Engineer: The target is small ribosomal subunit protein bS6 from Acidobacteriota, possibly just one domain of it.

Target sequence: MNTYESVFISAPTVAPEAYEQLVGHFEEVITKNGGTVHNTIRWGRRQLAYEIKKFRDGIYTIFEMEAPGDIIKELERQYRLNESIIKFLTVKTERKKKLIQKGTAKRQAKQEARQKRKARKASSDN

Starting minibinder: NEFLEEQKAKYKEQLENGEISPAQAIIKGEGAYAQLPPEEYAKELGLPPDMSPEEIKDYKYNNMEKYAKEVLEEMLQ

Predicted starting complex, target first:
């Protein structure tokens, strides 16, 4: 078991609903193969460092995860097969596990605060 | 290179504060290297001075992520 950050970049032409289906699909690939997703960072539409498949930007998603190394090969195979994925990157993060876990909890708490704010706003608009 | 040193210091601080993840820092670092002209990129990495602009561009395209990762590994020490 090692800690990883798995990045995939979707073509910018992917619709919001299709994008969420991609995220869910790859989360399931991770969990079904014995991995754990600690956090999913929806980093949004960003410029690419260089043009890829005629695109100059893409939709960035990062899984903060824990898994055996075998699962990374399968996840990357699934990324390669998917036409909506224009690039991917895996970062092994085990050396700084304690610091990374602290940062993950901090990012996750911020994400949860945003969700609570959205729910409260929706309720008061009634 | 003063631009790169500013970006590295910024991303190191953000990483230590938990504002960005290691992967985000690598990606931002790759973007900073992408902004360098080919000649500045070659100087930063100590590439041969007789390398052509096309050779530098190809090297940059094929190696940018690698060097961003190496810099981030140093920051995580």
């Amino acid at each position: 078991m090692n800690t990883y950050e798995s990045v995939f970049i979707s073509a910018p032409t992917v619709a919001p609903e299709a994008y969420e289906q991609l995220v869910g699909h790859f989360e399931e690939v991770i969990t079904k193969n014995g991995g754990t997703v600690h956090n999913t960072i929806r980093w949004g539409r960003r410029q690419l460092a260089y043009e890829i498949k005629k695109f100059r930007d893409g939709i960035y998603t990062i899984f903060e995860m824990e898994a055996p190394g075998d699962i990374i090969k399968e996840l990357e195979r699934q990324y390669r097969l998917n036409e909506s994925i224009i690039k991917f990157l895996t970062v092994k993060t085990e050396r700084k596990k304690k610091l990374i876990q602290k940062g993950t909890a901090k990012r996750q708490a911020k994400q949860e605060a945003r969700q609570k704010r959205k729910a409260r706003k929706a309720s008061s608009d009634n | 290179n003063e631009f790169l040193e500013e970006q590295k210091a910024k991303y190191k601080e953000q990483l230590e504060n938990g504002e960005i993840s290691p992967a985000q820092a690598i990606i931002k670092g790759e973007g900073a290297y992408a902004q360098l002209p080919p000649e500045e990129y070659a100087k930063e990495l100590g590439l041969p001075p007789d390398m052509s602009p096309e050779e530098i561009k190809d090297y940059k395209y094929n190696n940018m992520e690698k060097y961003a990762k190496e810099v981030l590994e140093e920051m995580l020490q």

How does the binder sit?

Analyst: Its helix 2 lies across the target's strands, meeting V7, W43, Y60, I62 and V91. Helix 4 runs past target Y50, K87 and L89 toward R95 and K96, while the binder's backbone around G18 hydrogen-bonds to target K106 and R107. Every structure and outcome here comes from prediction, with nothing measured in an assay.

Engineer: Start with P22M/Q24Y/K69H. In helix 2, P22 rests on target E5, T93 and I100, and Q24 on target W43 and I62. K69, in helix 4, leans on target L89.

Analyst: The modelled interface deteriorates sharply, and no reliable binding arrangement emerges. Two larger side chains may crowd helix 2, but no mutation can be singled out.

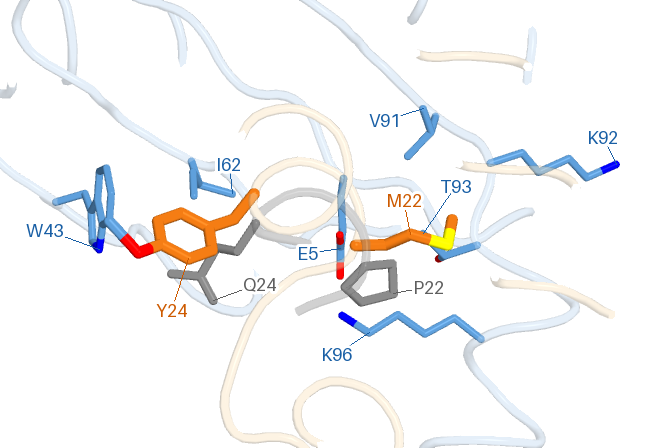
P22M and Q24Y near target E5, W43, I62 and T93, with old side chains gray, new ones orange and target residues blue. In every panel, a dashed line is a polar contact in that particular model; the text counts only contacts that most of the models share.

Engineer: What about K69R alone, replacing the lysine against target L89?

Analyst: It is predicted to be harmless, with no gain. Arginine hydrogen-bonds to the backbone of target T90, but losses elsewhere, including E73's salt bridge to target R95, may offset that.

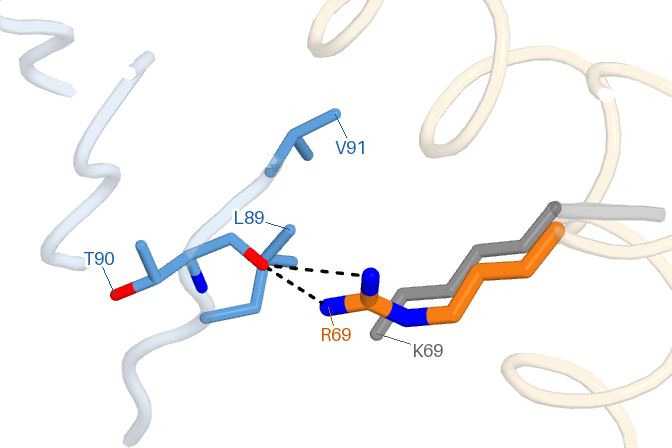
K69R beside target L89, T90 and V91.

Engineer: And A34V/E65R/L76K? A34 in helix 2 touches target A49. In helix 4, E65 pairs with target K87 and touches L89, while L76 lies against target K96 and hydrogen-bonds to it through the backbone.

Analyst: This scores far below the start, and the binder's placement becomes uncertain. Two new positive charges near target lysines could be repelled, though neither is tested alone.

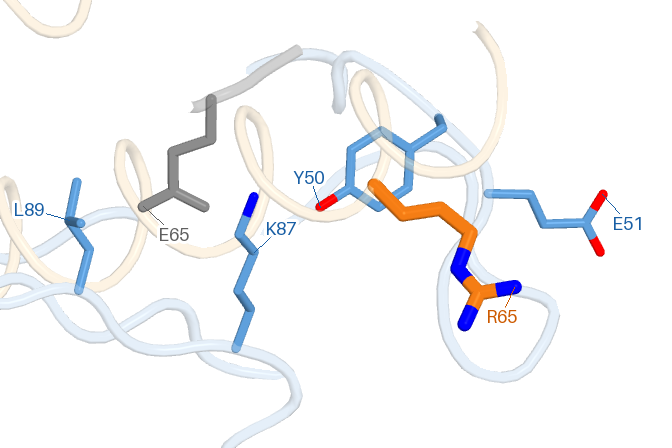
E65R near target Y50, E51, K87 and L89, with the variant laid onto the earlier pose.

Engineer: Next is Q24L/I27F/L76F. Q24 meets target W43 and I62, I27 sits among target V7, W43 and Y60, and L76 contacts target K96.

Analyst: The set is predicted to be very harmful, leaving no trustworthy pose. That hydrophobic patch may lack room for a ring at 27, but the other mutations could equally be responsible.

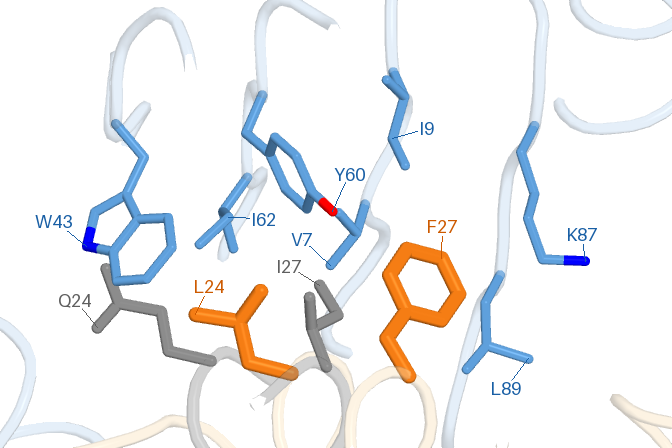
I27F and Q24L among target V7, W43, Y60 and I62.

Engineer: How does Q24M/Y61F/L76I fare? Q24 and L76 have those same partners, and Y61 in helix 4 lies against target Y50.

Analyst: The modelled interface deteriorates. M24 and F61 keep their predecessors' partners, while I76 trades target K96 for L99 and I100. Binder I27 and K28 both leave target W43, which suggests a less favorable seat for helix 2 despite some new contacts.

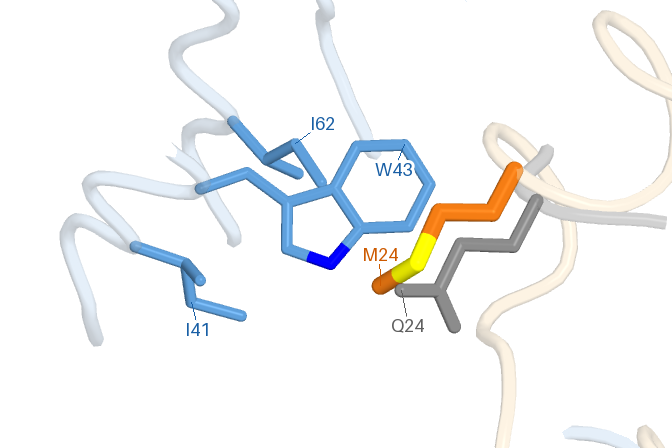
Q24M beside target I41, W43 and I62.

Engineer: Consider L45V/Y61T/K69R. L45, in helix 3, has no lasting target contact, Y61 touches target Y50, and K69 touches target L89.

Analyst: This scores above the start and becomes the working design. V45 stays off the interface, T61 still meets target Y50, and R69 bonds to the backbone of target T90. Since K69R alone is neutral, the gain probably involves one or both of the others.

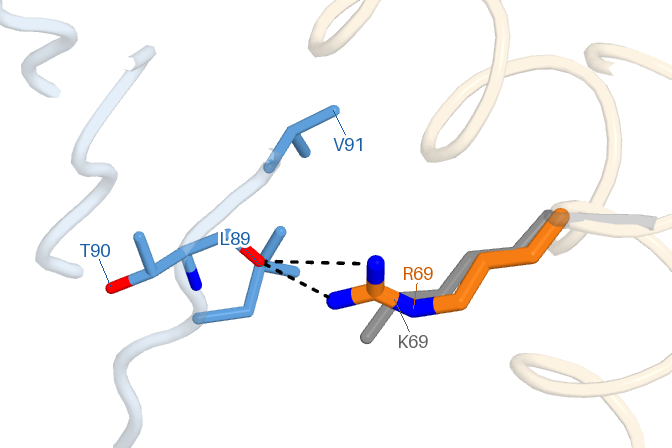
K69R next to target L89, T90 and V91.

Engineer: From there, what does G18R do? This loop glycine's backbone hydrogen-bonds to target R107.

Analyst: It scores far below the working design. The pose shifts, R18 settles against target I100, and helix 2 loses packing on target E5, W43 and I62. Glycine allows backbone angles that other residues resist, so the loop may depend on it. Arginine also brings positive charge toward a basic target helix.

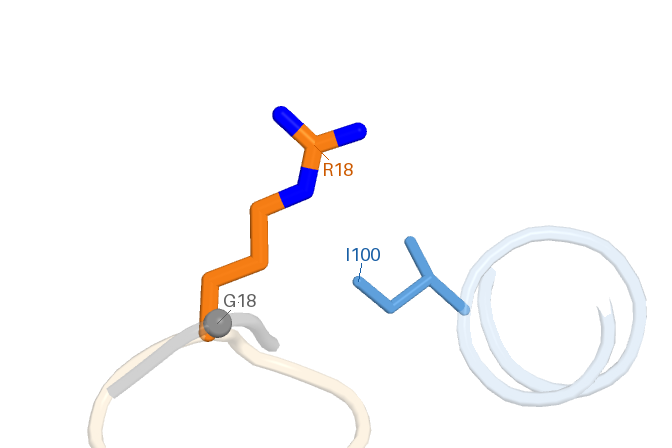
G18R near target I100, with the old binder laid onto the new pose.

Engineer: What about T61F, replacing the threonine against target Y50?

Analyst: The modelled interface deteriorates badly. Phenylalanine still touches Y50, but binder A23 loses target I62 and binder K28 loses target W43. A rigid ring here may nudge helix 2 out of place, which would also fit the gain in the step that removes Y61.

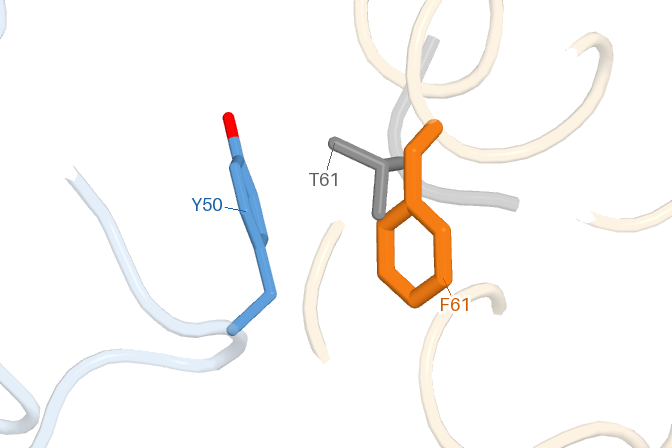
T61F against target Y50.

Engineer: Take P22A/Q24R/I26E, all in helix 2. P22 contacts target E5, T93 and I100, Q24 contacts target W43 and I62, and I26 covers target V91.

Analyst: It falls far below the working design, with no dependable placement. Burying charges against hydrophobic strands costs them their water, a plausible reason, though the mutations aren't separated.

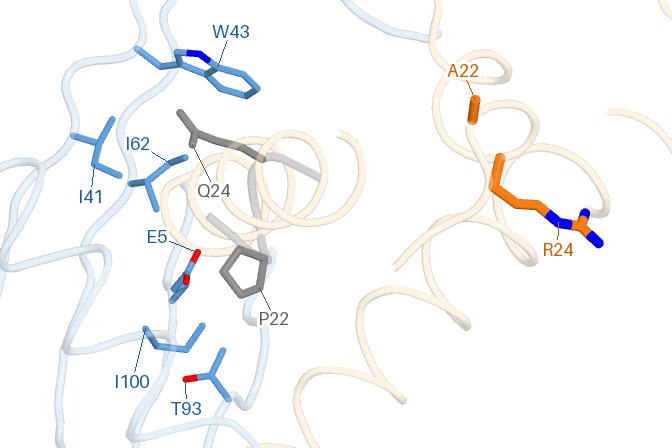
P22A and Q24R near target E5, W43, I62 and I100, with the variant laid onto the earlier pose.

Engineer: And M64S? In the working design, this helix 4 methionine rests on target A49.

Analyst: The modelled interface improves, so M64S is carried forward. Serine makes no persistent target contact, and a few others vanish, including G18's bond to target R107. Those losses don't explain the gain; perhaps methionine crowds the target's loop.

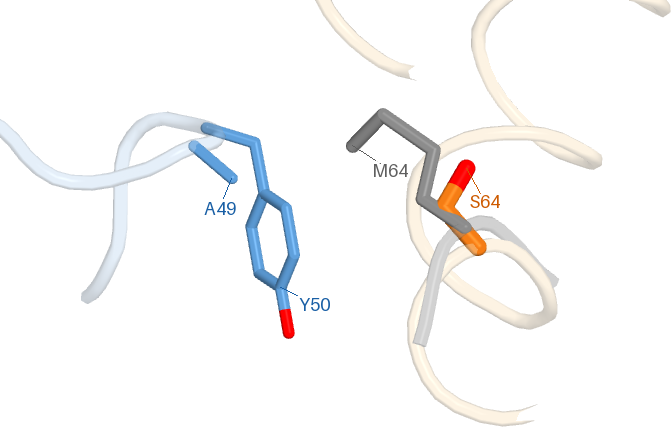
M64S near target A49 and Y50.

Engineer: Next comes Q24K/E73Y/L76E. Q24 lies on target W43 and I62. In helix 4, E73 currently has no stable partner, and L76 touches target L99.

Analyst: The prediction is that this is severely harmful, and the pose is unresolved. Charges at two packing positions may be the trouble, but the tyrosine can't be excluded.

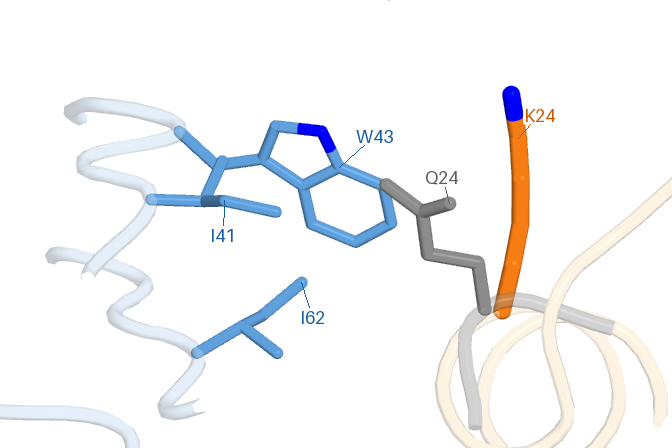
Q24K beside target I41, W43 and I62.

Engineer: What does E70K do, at a helix 4 position with no regular target contact?

Analyst: It scores level with the working design and isn't kept. Lysine stays clear of the target too, which probably explains why the charge reversal is tolerated.

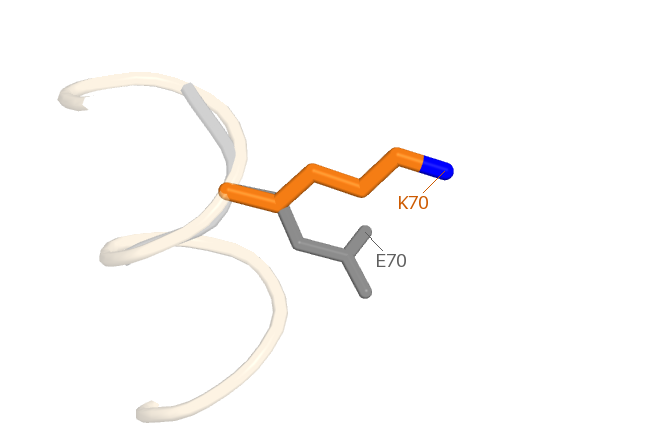
E70K, with no target residue close enough to draw.

Engineer: And E30A? This helix 2 glutamate touches target A49 and Y50 and forms a salt bridge with target K87.

Analyst: It is predicted to be harmful. Alanine only grazes A49 and cannot pair with K87, and regained backbone bonds to target K96 don't compensate. It may be too small to fill the space, although the charge disappears at the same time.

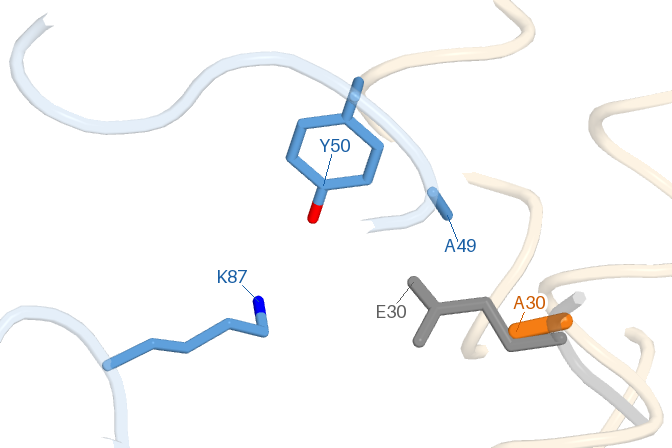
E30A near target A49, Y50 and K87.

Engineer: Now Q24I/A34E/R69M. Q24 contacts target W43 and I62, A34 contacts target A49, and R69 bonds to the backbone of target T90.

Analyst: The modelled interface deteriorates steeply. I24 extends its contacts to target V7 and Y60, E34 meets target Y50, and M69 loses its hold on the target. Binder I27 comes off target W43, so the extra packing at 24 may displace its neighbor. The lost hydrogen bond or the new charge could matter too.

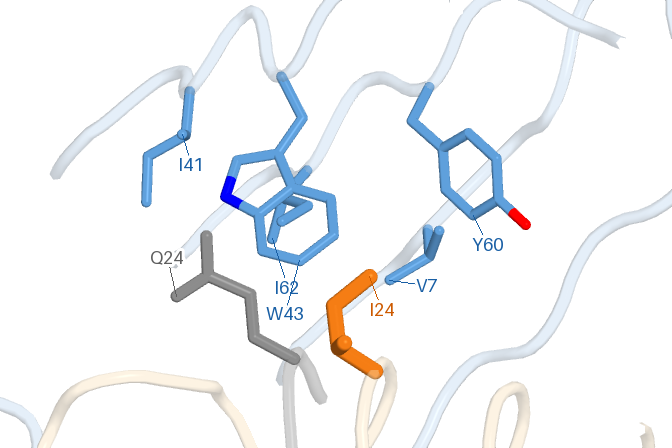
Q24I among target V7, I41, W43, Y60 and I62.

Engineer: How about Q7K/G29M/L36I? These binder positions lie in helix 1, helix 2 and a loop, respectively, and none consistently touches the target.

Analyst: The trio scores above the working design and is carried forward. The new residues also stay off the target, so contacts offer no explanation. Replacing a helical glycine could steady helix 2, but that is an inference about a mutation never tested alone.

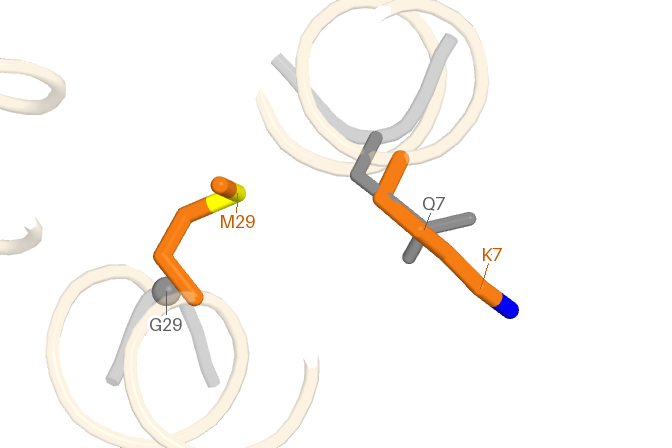
Q7K and G29M, with no target residue near enough to show.

Engineer: And I26A/E30Q/R69K? I26 covers target V91, E30 meets target A49 and K87, and R69 bonds to target T90.

Analyst: This is predicted to be very harmful, and the pose moves. A26 just brushes target L89 and V91, Q30 touches target K87 without a salt bridge, and K69 keeps the T90 bond while touching target L89. Binder I27 leaves target W43 and Y60. Shrinking I26 may unseat the helix, though blame can't be assigned.

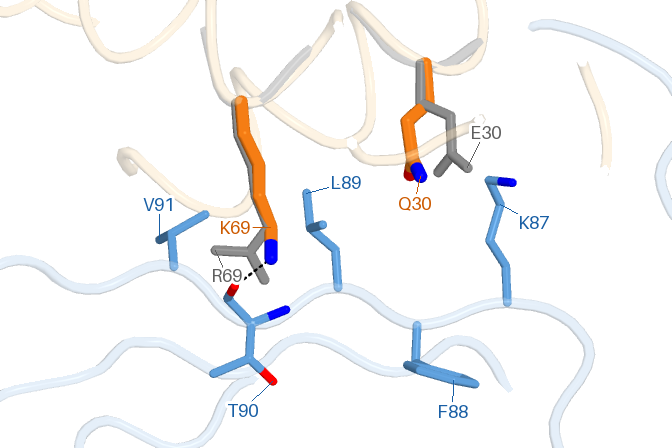
E30Q and R69K near target K87, L89 and T90, with the old binder laid onto the new pose.

Engineer: What happens with T61M, where threonine meets target Y50?

Analyst: The modelled interface is essentially unchanged, so threonine stays. Methionine keeps the Y50 contact, and binder E65 gains one with target L89. A flexible chain can presumably adapt where phenylalanine's ring cannot.

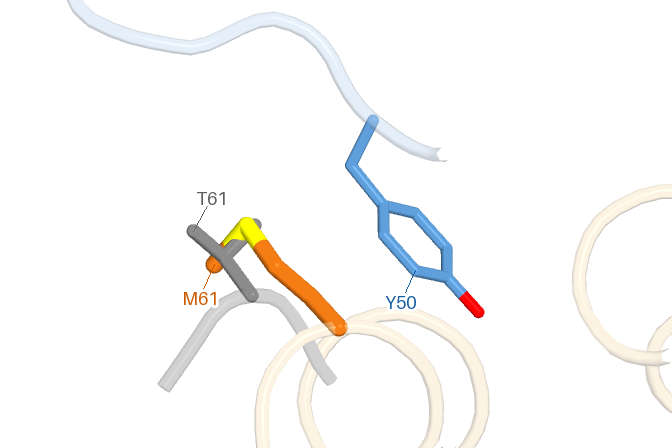
T61M beside target Y50.

Engineer: And E30I, replacing the glutamate that touches target A49 and pairs with target K87?

Analyst: It is predicted to be harmless but isn't adopted. Isoleucine makes only faint contact with A49, and target K87 loses its salt bridges to both binder positions 30 and 65. Those pairs therefore seem dispensable here. Alanine's cost may reflect its size, though the contacts don't show that clearly.

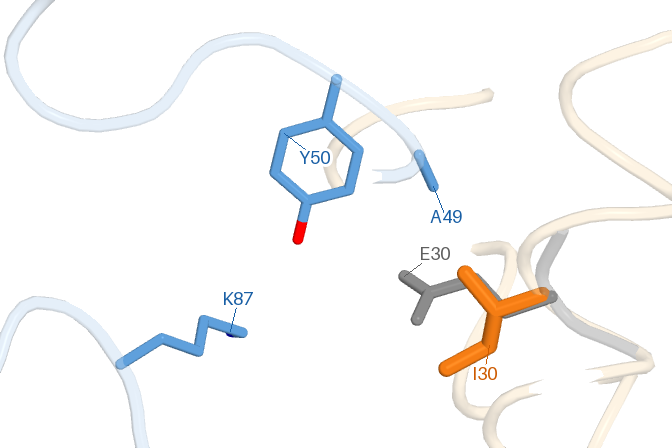
E30I near target A49, Y50 and K87.

Engineer: What about P22A/T61V/L76Y? P22 rests on target E5, T93 and I100, T61 on target Y50, and L76 on target K96.

Analyst: It scores about even with the working design and isn't kept. A22 exchanges its packing for a backbone hydrogen bond to target E5, V61 retains target Y50, and Y76 touches target K96 and L99. These positions seem to allow some variation, and P22A's tolerance here points toward Q24R or I26E in the earlier combination.

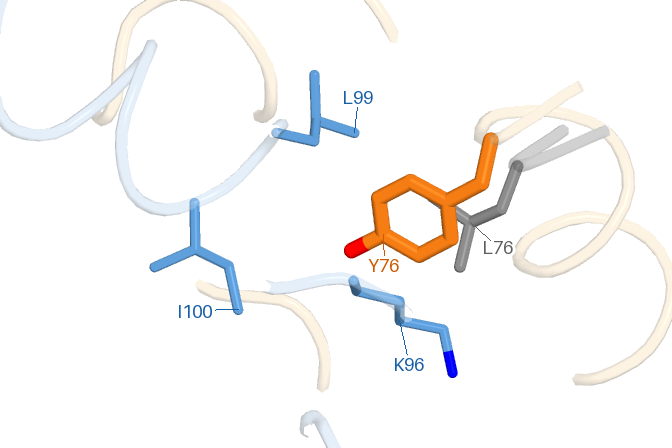
L76Y beside target K96, L99 and I100.

Engineer: Which design comes out best?

Analyst: The one carrying Q7K/G29M/L36I/L45V/Y61T/M64S/K69R. It scores far above the start, and its predicted interface is confident.

Final sequence: NEFLEEKKAKYKEQLENGEISPAQAIIKMEGAYAQIPPEEYAKEVGLPPDMSPEEIKDYKTNNSEKYAREVLEEMLQ

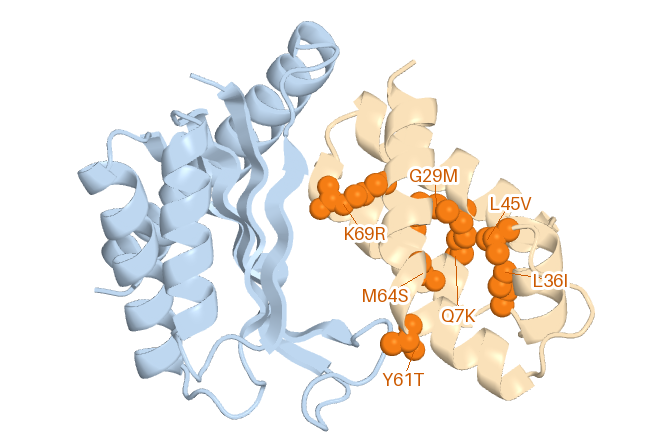
The final complex, with the target pale blue, the binder pale orange and side chains that differ from the start as orange spheres.

Engineer: So what does this target want from a binder?

Analyst: The predictions favor an undisturbed helix 2 on the target's strands, with hydrophobic I27 against target V7, W43 and Y60, and I26 over target V91. They favor glutamine at 24, against target W43 and I62: every replacement there comes with a decline, though always alongside other mutations. Binder S21 and A23 supply hydrogen bonds to target E5, and the preceding loop does better with glycine at 18 than arginine.

Near the target's A49 and Y50 loop, the predictions favor a small serine at 64, a nonaromatic residue such as threonine or methionine at 61, and glutamate or isoleucine over alanine at 30. Arginine at 69 reaches the backbone of target T90, though it brings no gain alone. E65 and E73 complement target K87 and R95, and L76 packs against target K96.

The things to avoid are phenylalanine at 61 and, less certainly, new charges on the hydrophobic strands or positive charges facing target lysines. More contacts don't reliably help the modelled interface, and changes away from it can.